# Editing a minibinder against a flagellar brake protein

The target is a flagellar brake protein from Bacillota.

Target sequence: MTTLAPNQKVEIEKVVSERRQLYPSYIVDVGEETVTLAAPLTHGRFVFFAPGETLRLYAGTTVFGCAVVGREFVPHPLLIVTRPEVLGKMQRRSFIRLEVSLPVTVRVLDVKEGVPPQVREEVKTVTVDLSAGGVLLAFPHELARDTWVELDLFLAAEKLTLRGRVRRVARAAGRGGPARLGVEFVEPHPRQQDKIVKFIFERQRELRQKGLL

Starting binder: NVLLKFLKFELRLLKKILKEAPPEDREILELLIKVQTLQIAALENGDRKEYRRVRREFRRKSRHNRKKLRKIWKRYYFRYIEDFSEEDAEFFAE

Predicted starting complex, target first:
């Protein structure tokens, strides 16, 4: 389906210096010439968009192209774009999640300005779920939100090394017990994202063929 | 209904801010509360045309307040978000 509608959750793709950044949002209103989106957020601030800037908008499997009209804060924070045009259908989304237990090595980093990152801790564990934009990890203890990590994610015989930030922390049971860490990949290379998406779709297909989905 | 959920959350946020806001911000905060209450009522009745009408009318009548409104949202949107429960934070993540 290629029609955009109010309340539809979307992802806004902004390319900065050849790097893709994806921001969750939703459609506030659909007009004849423009679409109004909730103003996307990152790291405790509103994301900047220049008028005329081109964007990709992901709604389900459909990819749209549009340009920024402007940001508006009246009566609430909004992003206004030109009426999006369908560019195609993509099966790859950074927010498509697969529940899967994959081996992963997690290096917790100490990052200080002017100093190369230092590894504070290294843990071998498993994923709880995976997407092109992030991973949910089983972890032996909590980490502070926004902690930098480096991940060696093993997709069958292939290793992907990714950098991420802890965005969510949840305890599985009791204080001091295992935790689950939601990690967002930071500036992943498009080829790495493509490999993750391909793995997710192939795994879903395998599970359906085996009756496990 | 994502927009309705966000407006209701924002309304709770604005009411919390109003209790402790400095006097110079109270008038605009009360106005935002009134506007968002009207928009929530419209959306609860399934009346998106009324939601749009309220938005357009407020934009027109509040042209003088555009810079102040931007400052209010930038000042307060994130100041109190850490005081909300993990459930509220997870709502924003969805």
């Amino acid at each position: 389906m290629t029609t955009l509608a109010p309340n539809q959750k979307v992802e806004i793709e902004k390319v900065v210096s050849e790097r893709r950044q994806l921001y969750p949002s939703y459609i506030v209103d659909v007009g004849e010439e423009t679409v109004t989106l909730a103003a996307p957020l990152t790291h405790g601030r509103f994301v900047f968009f220049a008028p005329g800037e081109t964007l990709r908008l992901y709604a389900g499997t459909t990819v749209f192209g549009c340009a920024v009209v402007g940001r508006e804060f009246v009566p609430h924070p909004l992003l206004i774009v030109t009426r999006p045009e369908v560019l195609g259908k993509m099966q790859r989304r950074s927010f498509i999640r697969l529940e899967v237990s994959l081996p992963v090595t997690v290096r917790v980093l100490d990052v200080k300005e002017g100093v190369p990152p230092q590894v504070r801790e290294e843990v071998k564990t498993v994923t709880v779920d995976l997407s092109a934009g992030g991973v949910l990890l089983a972890f032996p203890h909590e980490l502070a939100r926004d902690t930098w990590v480096e991940l060696d994610l093993f997709l069958a015989a292939e290793k992907l090394t990714l950098r991420g930030r802890v965005r969510r922390v949840a305890r599985a049971a009791g204080r001091g017990g295992p935790a689950r860490l939601g990690v967002e990949f930071v500036e992943p290379h498009p080829r790495q994202q493509d490999k993750i998406v391909k793995f997710i779709f192939e795994r879903q297909r395998e599970l359906r063929q085996k009756g496990l989905l | 209904n994502v927009l309705l959920k966000f407006l209701k959350f924002e309304l709770r946020l604005l009411k919390k801010i109003l209790k402790e806001a400095p006097p110079e911000d109270r008038e605009i905060l009360e106005l935002l509360i009134k506007v968002q209450t009207l928009q929530i009522a419209a959306l609860e009745n399934g009346d998106r045309k009324e939601y749009r009408r309220v938005r357009r009318e407020f934009r027109r009548k509040s042209r003088h307040n555009r810079k102040k409104l931007r400052k209010i949202w930038k000042r307060y949107y994130f100041r109190y978000i850490e005081d909300f429960s993990e459930e509220d934070a997870e709502f924003f993540a969805e």

All structures and binding effects described here were predicted by computer, not measured.

## V2L and F92L

In the binder's first helix, V2 lay against target K9 and Y26 and made a backbone hydrogen bond to target N7. F92, in helix 5, had no steady contact. With both changed to leucine, the modelled interface improved, and this variant became the working design.

L2 kept the same partners, and L92 stayed clear of the target. The longer side chain may fit better against K9 and Y26, but neither edit was tested alone.

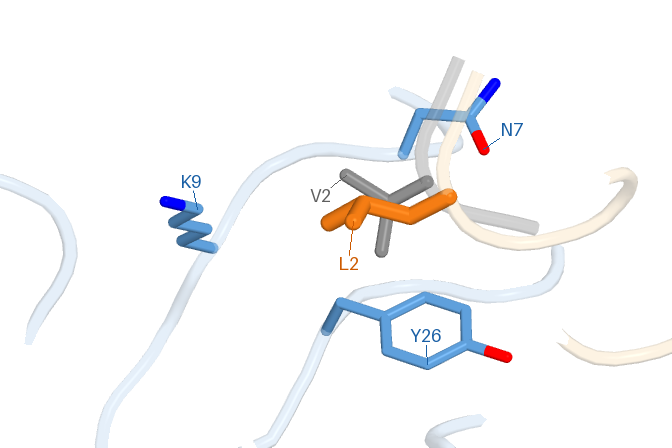
V2L beside target N7, K9 and Y26, with the old side chain in gray, the new one in orange and target residues in blue. Here and below, any dashes link polar atoms that lie close in one sampled model; the text counts only contacts that most of the models share.

## L7V and E10V

Binder L7 rested on target H76, while E10, also in helix 1, only grazed H76 and P77. Predicted affinity fell sharply when both became valine, so the working design stood.

The variant could not be placed reliably. Valine is shorter than leucine and less comfortable in a helix, so either reach or helix stability may have suffered.

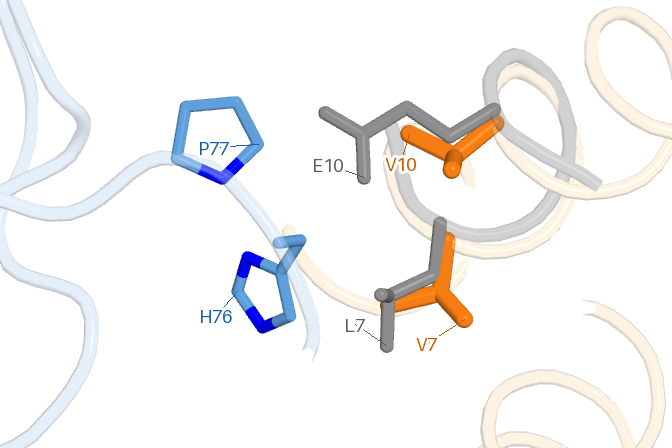
L7V and E10V near target H76 and P77, with the variant laid onto the earlier pose.

## L3D and R70Y

Binder L3 touched target V28 and made a backbone hydrogen bond to N7. In helix 4, R70 leaned on target F73. The variant carrying L3D and R70Y was expected to be a much weaker binder and was dropped.

No dependable pose emerged. Placing aspartate's charge against hydrophobic V28 is a plausible cost, though the tyrosine could also be responsible.

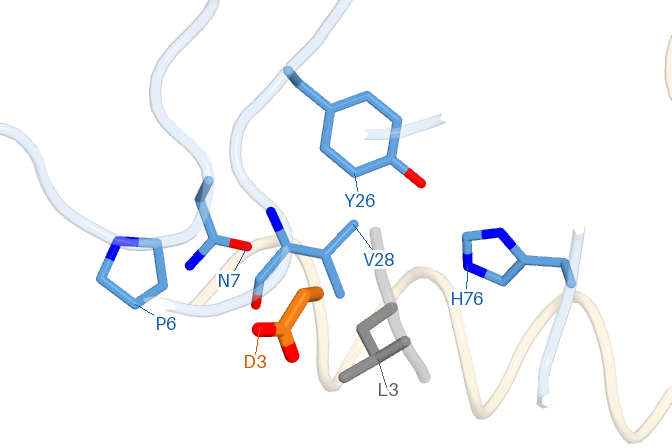
L3D with target P6, N7, Y26, V28 and H76.

## K74E

Binder K74, in helix 4, touched target F73 and sat near the similarly charged R71. Reversing its charge left predicted affinity about level, and the edit was not kept.

E74 lay against target F46 and formed no salt bridge with R71. The repulsion was probably minor, or its relief was offset by small rearrangements, such as binder W73 trading contact with target P75 for F46.

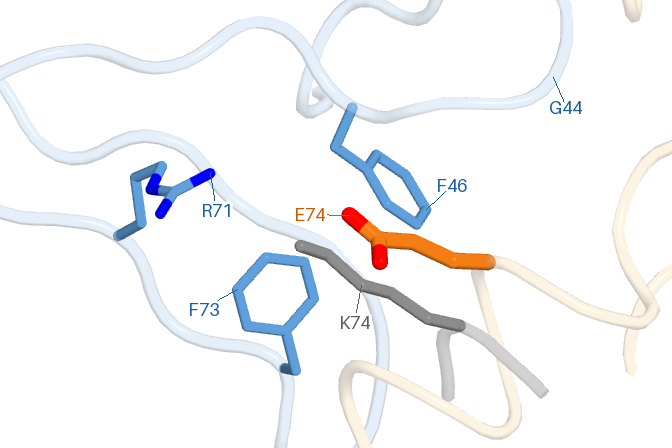
K74E among target G44, F46, R71 and F73.

## R52N

From helix 3, binder R52 lay along target D29 and formed a salt bridge with it. Asparagine here was expected to hurt badly, and arginine stayed.

The complex had no trustworthy pose. Since asparagine is short and neutral, this single edit suggests that D29 needs a positive partner with enough reach.

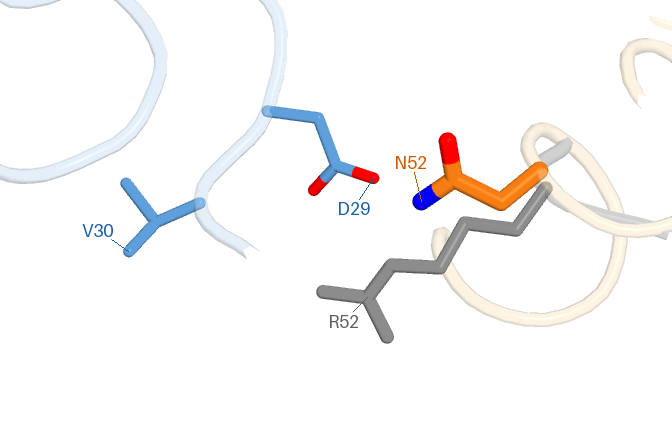
R52N near target D29 and V30, with the variant laid onto the earlier pose.

## R70K

This edit put lysine in place of the binder arginine resting on target F73. The modelled interface was essentially unchanged, as was the working design.

K70 still touched F73, with its charge now close to target R71. Both side chains have a long hydrocarbon stem, which may be all that the ring requires.

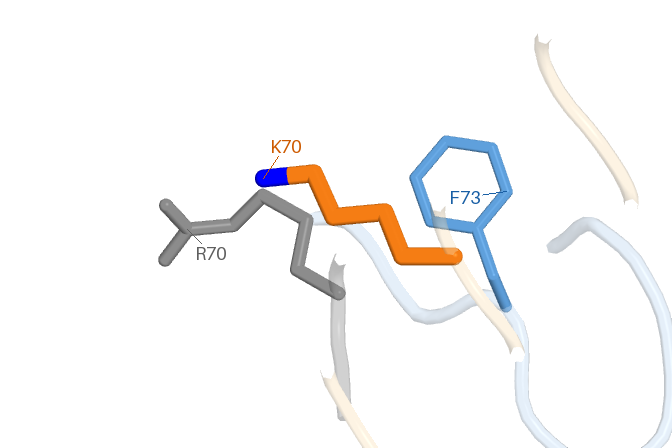
R70K next to target F73.

## F78A

Binder F78, in helix 4, nestled against target L41, G44 and R45. Cutting it back to alanine made the modelled interface deteriorate, so phenylalanine was retained.

A78 had no lasting contact, and the binder shifted. The ring probably helps anchor helix 4 on this loop, which a methyl group cannot reach.

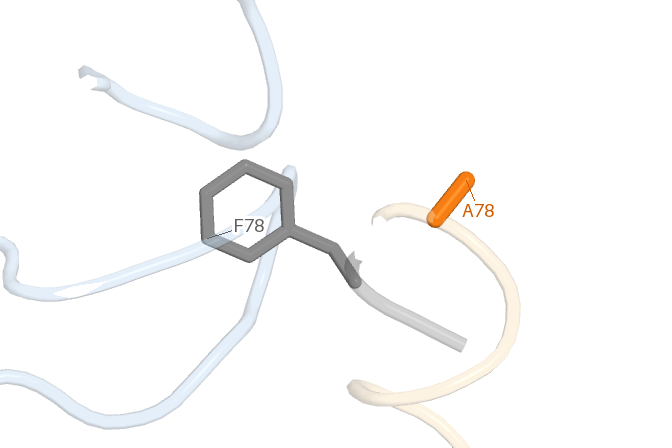
F78A, with the old binder laid onto the new pose and no target residue close enough to draw.

## F78Y

Tyrosine added a hydroxyl to the same binder ring that met target L41, G44 and R45. Predicted affinity decreased, and the variant was set aside.

Of those partners, Y78 kept only G44. Together with the alanine result, this suggests that the site favors a large side chain without a polar tip.

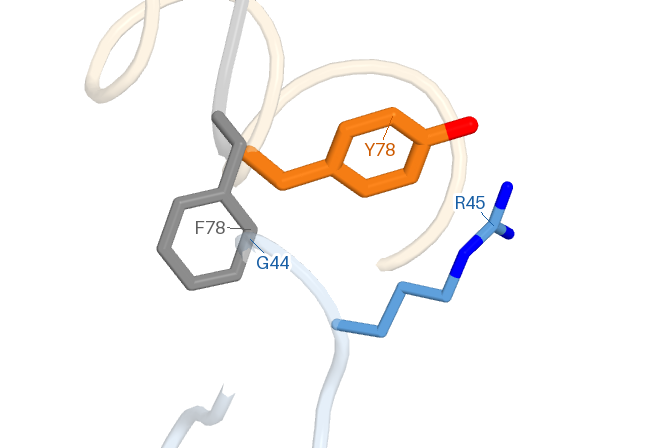
F78Y beside target G44 and R45, with the old binder laid onto the new pose.

## S62T and A93F

Binder S62, in helix 3, just brushed target V74, and A93, in helix 5, had no regular partner. With threonine and phenylalanine in their places, predicted affinity rose. Both edits entered the working design.

T62 still only brushed V74, and F93 lightly touched target P24. Elsewhere, binder R55 exchanged a hydrogen bond to target T36 for one to the V74 backbone, and binder K74 gained contact with target F46. These modest changes do not clearly explain the gain or show which edit supplied it.

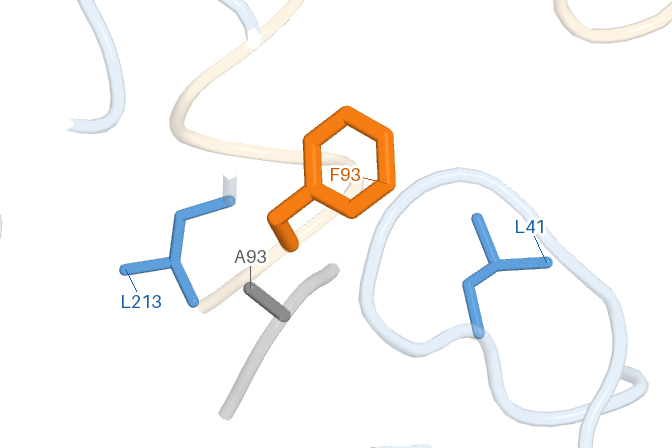
A93F near target L41 and L213, with the old binder laid onto the new pose.

## Y51W

Binder Y51, in helix 3, sat against target V28 and hydrogen-bonded to H76. The tryptophan variant was expected to be a weaker binder and went no further.

W51 touched V28 and D29 but lost the bond to H76. Binder R52 also lost its close fit against D29, and R55 lost contacts with target V74 and L78. The larger ring likely crowded these neighbors while giving up a well-placed hydroxyl.

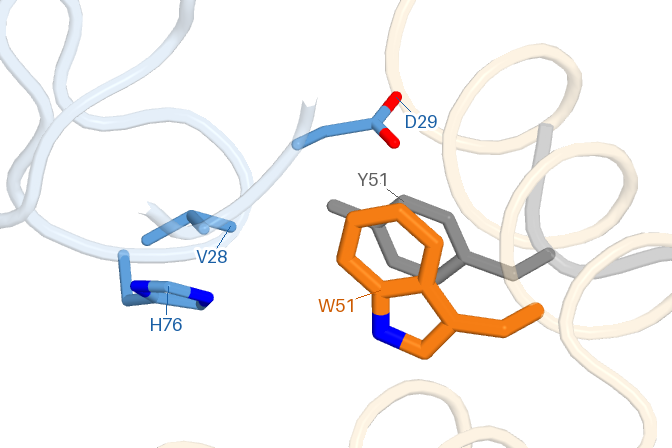
Y51W with target V28, D29 and H76.

## R55F and R70Y

Binder R55 formed a salt bridge with target E72, hydrogen-bonded to the V74 backbone and touched P75 and L78. R70 rested on target F73. Making both aromatic caused a steep fall in predicted affinity, and neither edit was adopted.

The pose became too uncertain to read. Phenylalanine cannot replace R55's polar bonds, which makes it a natural suspect. However, R70Y also appeared in an earlier large decline, so its share remains unresolved.

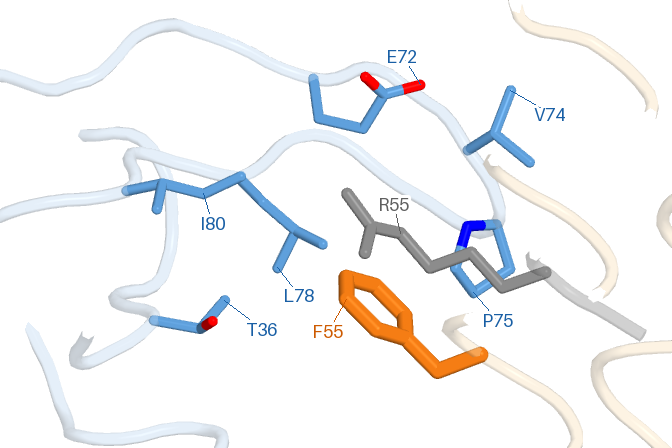
R55F among target T36, E72, V74, P75, L78 and I80.

## F6Y and E90A

Binder F6, in helix 1, lay against target Y26, while E90, in helix 5, made no consistent contact. F6Y and E90A together were expected neither to help nor to hurt, and were not carried forward.

Y6 stayed on Y26 without hydrogen-bonding to it, and A90 grazed target Q209. Binder F93 picked up target T42 and H43, apparently to little net effect.

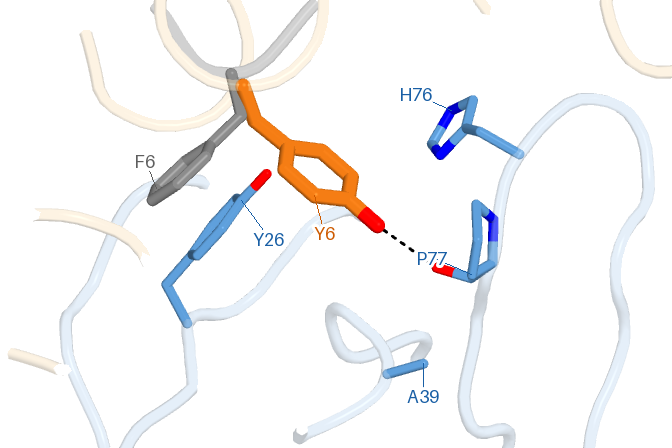
F6Y with target Y26, A39, H76 and P77.

## Y77L

In helix 4, binder Y77 contacted target F46 and P77. With leucine there, the modelled interface deteriorated severely, so tyrosine remained.

L77 touched L41 and F46 but no longer P77, and the binder moved. Binder W73 lost both its contact and its backbone hydrogen bond with target P75. The flat tyrosine ring probably holds this part of the helix in register.

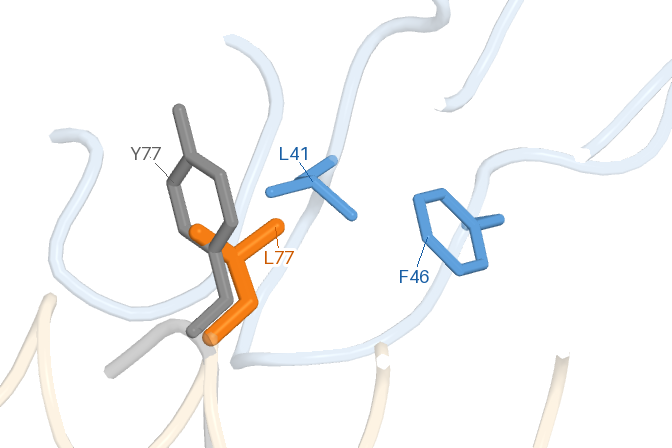
Y77L beside target L41 and F46, with the old binder laid onto the new pose.

## Q39V

Binder Q39, in helix 2, skimmed target P75 and H76. Valine made little difference to predicted affinity and was not kept.

V39 settled against P75, and binder Q36 gained a hydrogen bond to that proline's backbone. Meanwhile, binder L32 lost P75 and Y51 lost its bond to H76. Gains and losses may simply have cancelled.

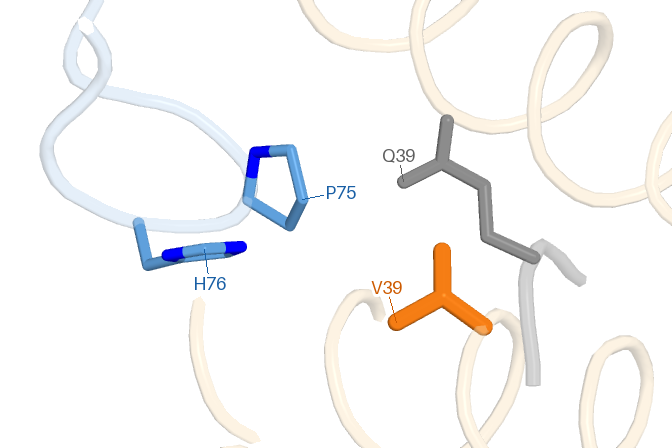
Q39V next to target P75 and H76.

## L7V and F58H

Binder L7 touched target H76, and F58, in helix 3, covered target V74 and P75. Predicted affinity decreased greatly with L7V and F58H, leaving the working design as it was.

V7 hardly reached H76, and H58 only grazed V74. Binder R55 and W73 also lost hydrogen bonds to this loop's backbone. Thinner hydrophobic cover is a likely cause. Both variants containing L7V fared poorly, but each carried a second edit.

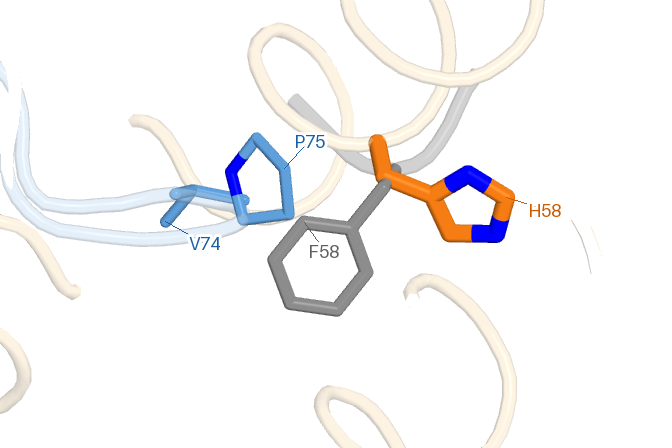
F58H beside target V74 and P75.

## F6H

Here histidine replaced the binder phenylalanine lying against target Y26. The edit was expected to help, and it joined the working design.

H6 preserved the ring contact and added a hydrogen bond to Y26. Neither phenylalanine nor tyrosine had made that bond, so a suitably placed ring nitrogen probably explains the gain.

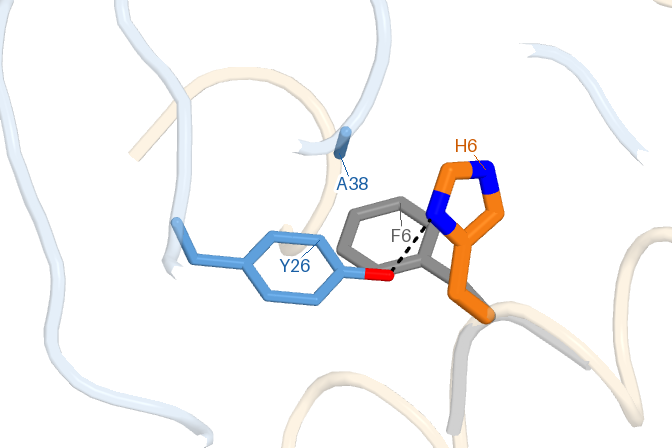
F6H with target Y26 and A38.

## R70Q

Glutamine removed the charge from binder position 70, where arginine leaned on target F73. Predicted affinity held about steady, and arginine was kept.

Q70 maintained the F73 contact, and binder E94 gained a salt bridge with target K9. As with lysine, the stem seems to matter more than the group at its tip.

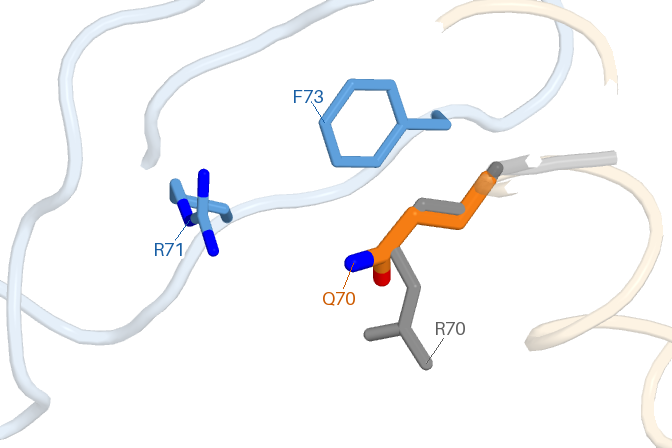
R70Q near target R71 and F73.

## The final design and what the target wants

The best design overall carried V2L, F6H, S62T, F92L and A93F. It had a confidently modelled interface and was expected to be a much stronger binder than the start.

Final binder: NLLLKHLKFELRLLKKILKEAPPEDREILELLIKVQTLQIAALENGDRKEYRRVRREFRRKTRHNRKKLRKIWKRYYFRYIEDFSEEDAEFLFE

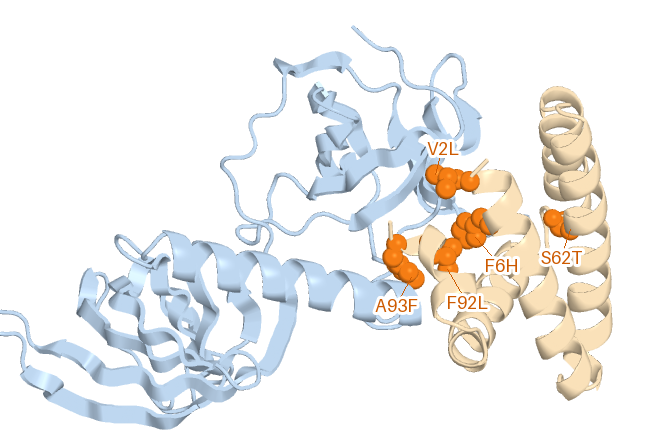
The final complex, with the target in pale blue, the binder in pale orange and side chains that differ from the start as orange spheres.

The predictions favor hydrophobic cover over the target's F73 to P77 loop, supplied by binder L7, L32, V35, F58 and W73, although none of these was edited alone. Single edits support tyrosine at binder 77 against target F46 and P77, and phenylalanine at 78 against the L41 to F46 loop.

In helix 3, they favor arginines facing the target's acids: binder R48 and R52 at D29, and R55 and R59 at E72. The evidence is clearest for R52. Binder 51 suits a tyrosine that can hydrogen-bond to target H76.

Around target Y26 and V28, the favored arrangement is leucine at binder 2 and 3, with a hydrogen-bonding histidine at 6. Binder 39, 70 and 74 tolerated the edits tested singly.

The predictions argue against shrinking the aromatic anchors, adding a hydroxyl at 78, enlarging 51 or replacing R52 with a short neutral residue. Less certainly, because the edits were paired, they also discourage a negative charge at 3, valine at 7, histidine at 58 and aromatic replacements at 55 or 70.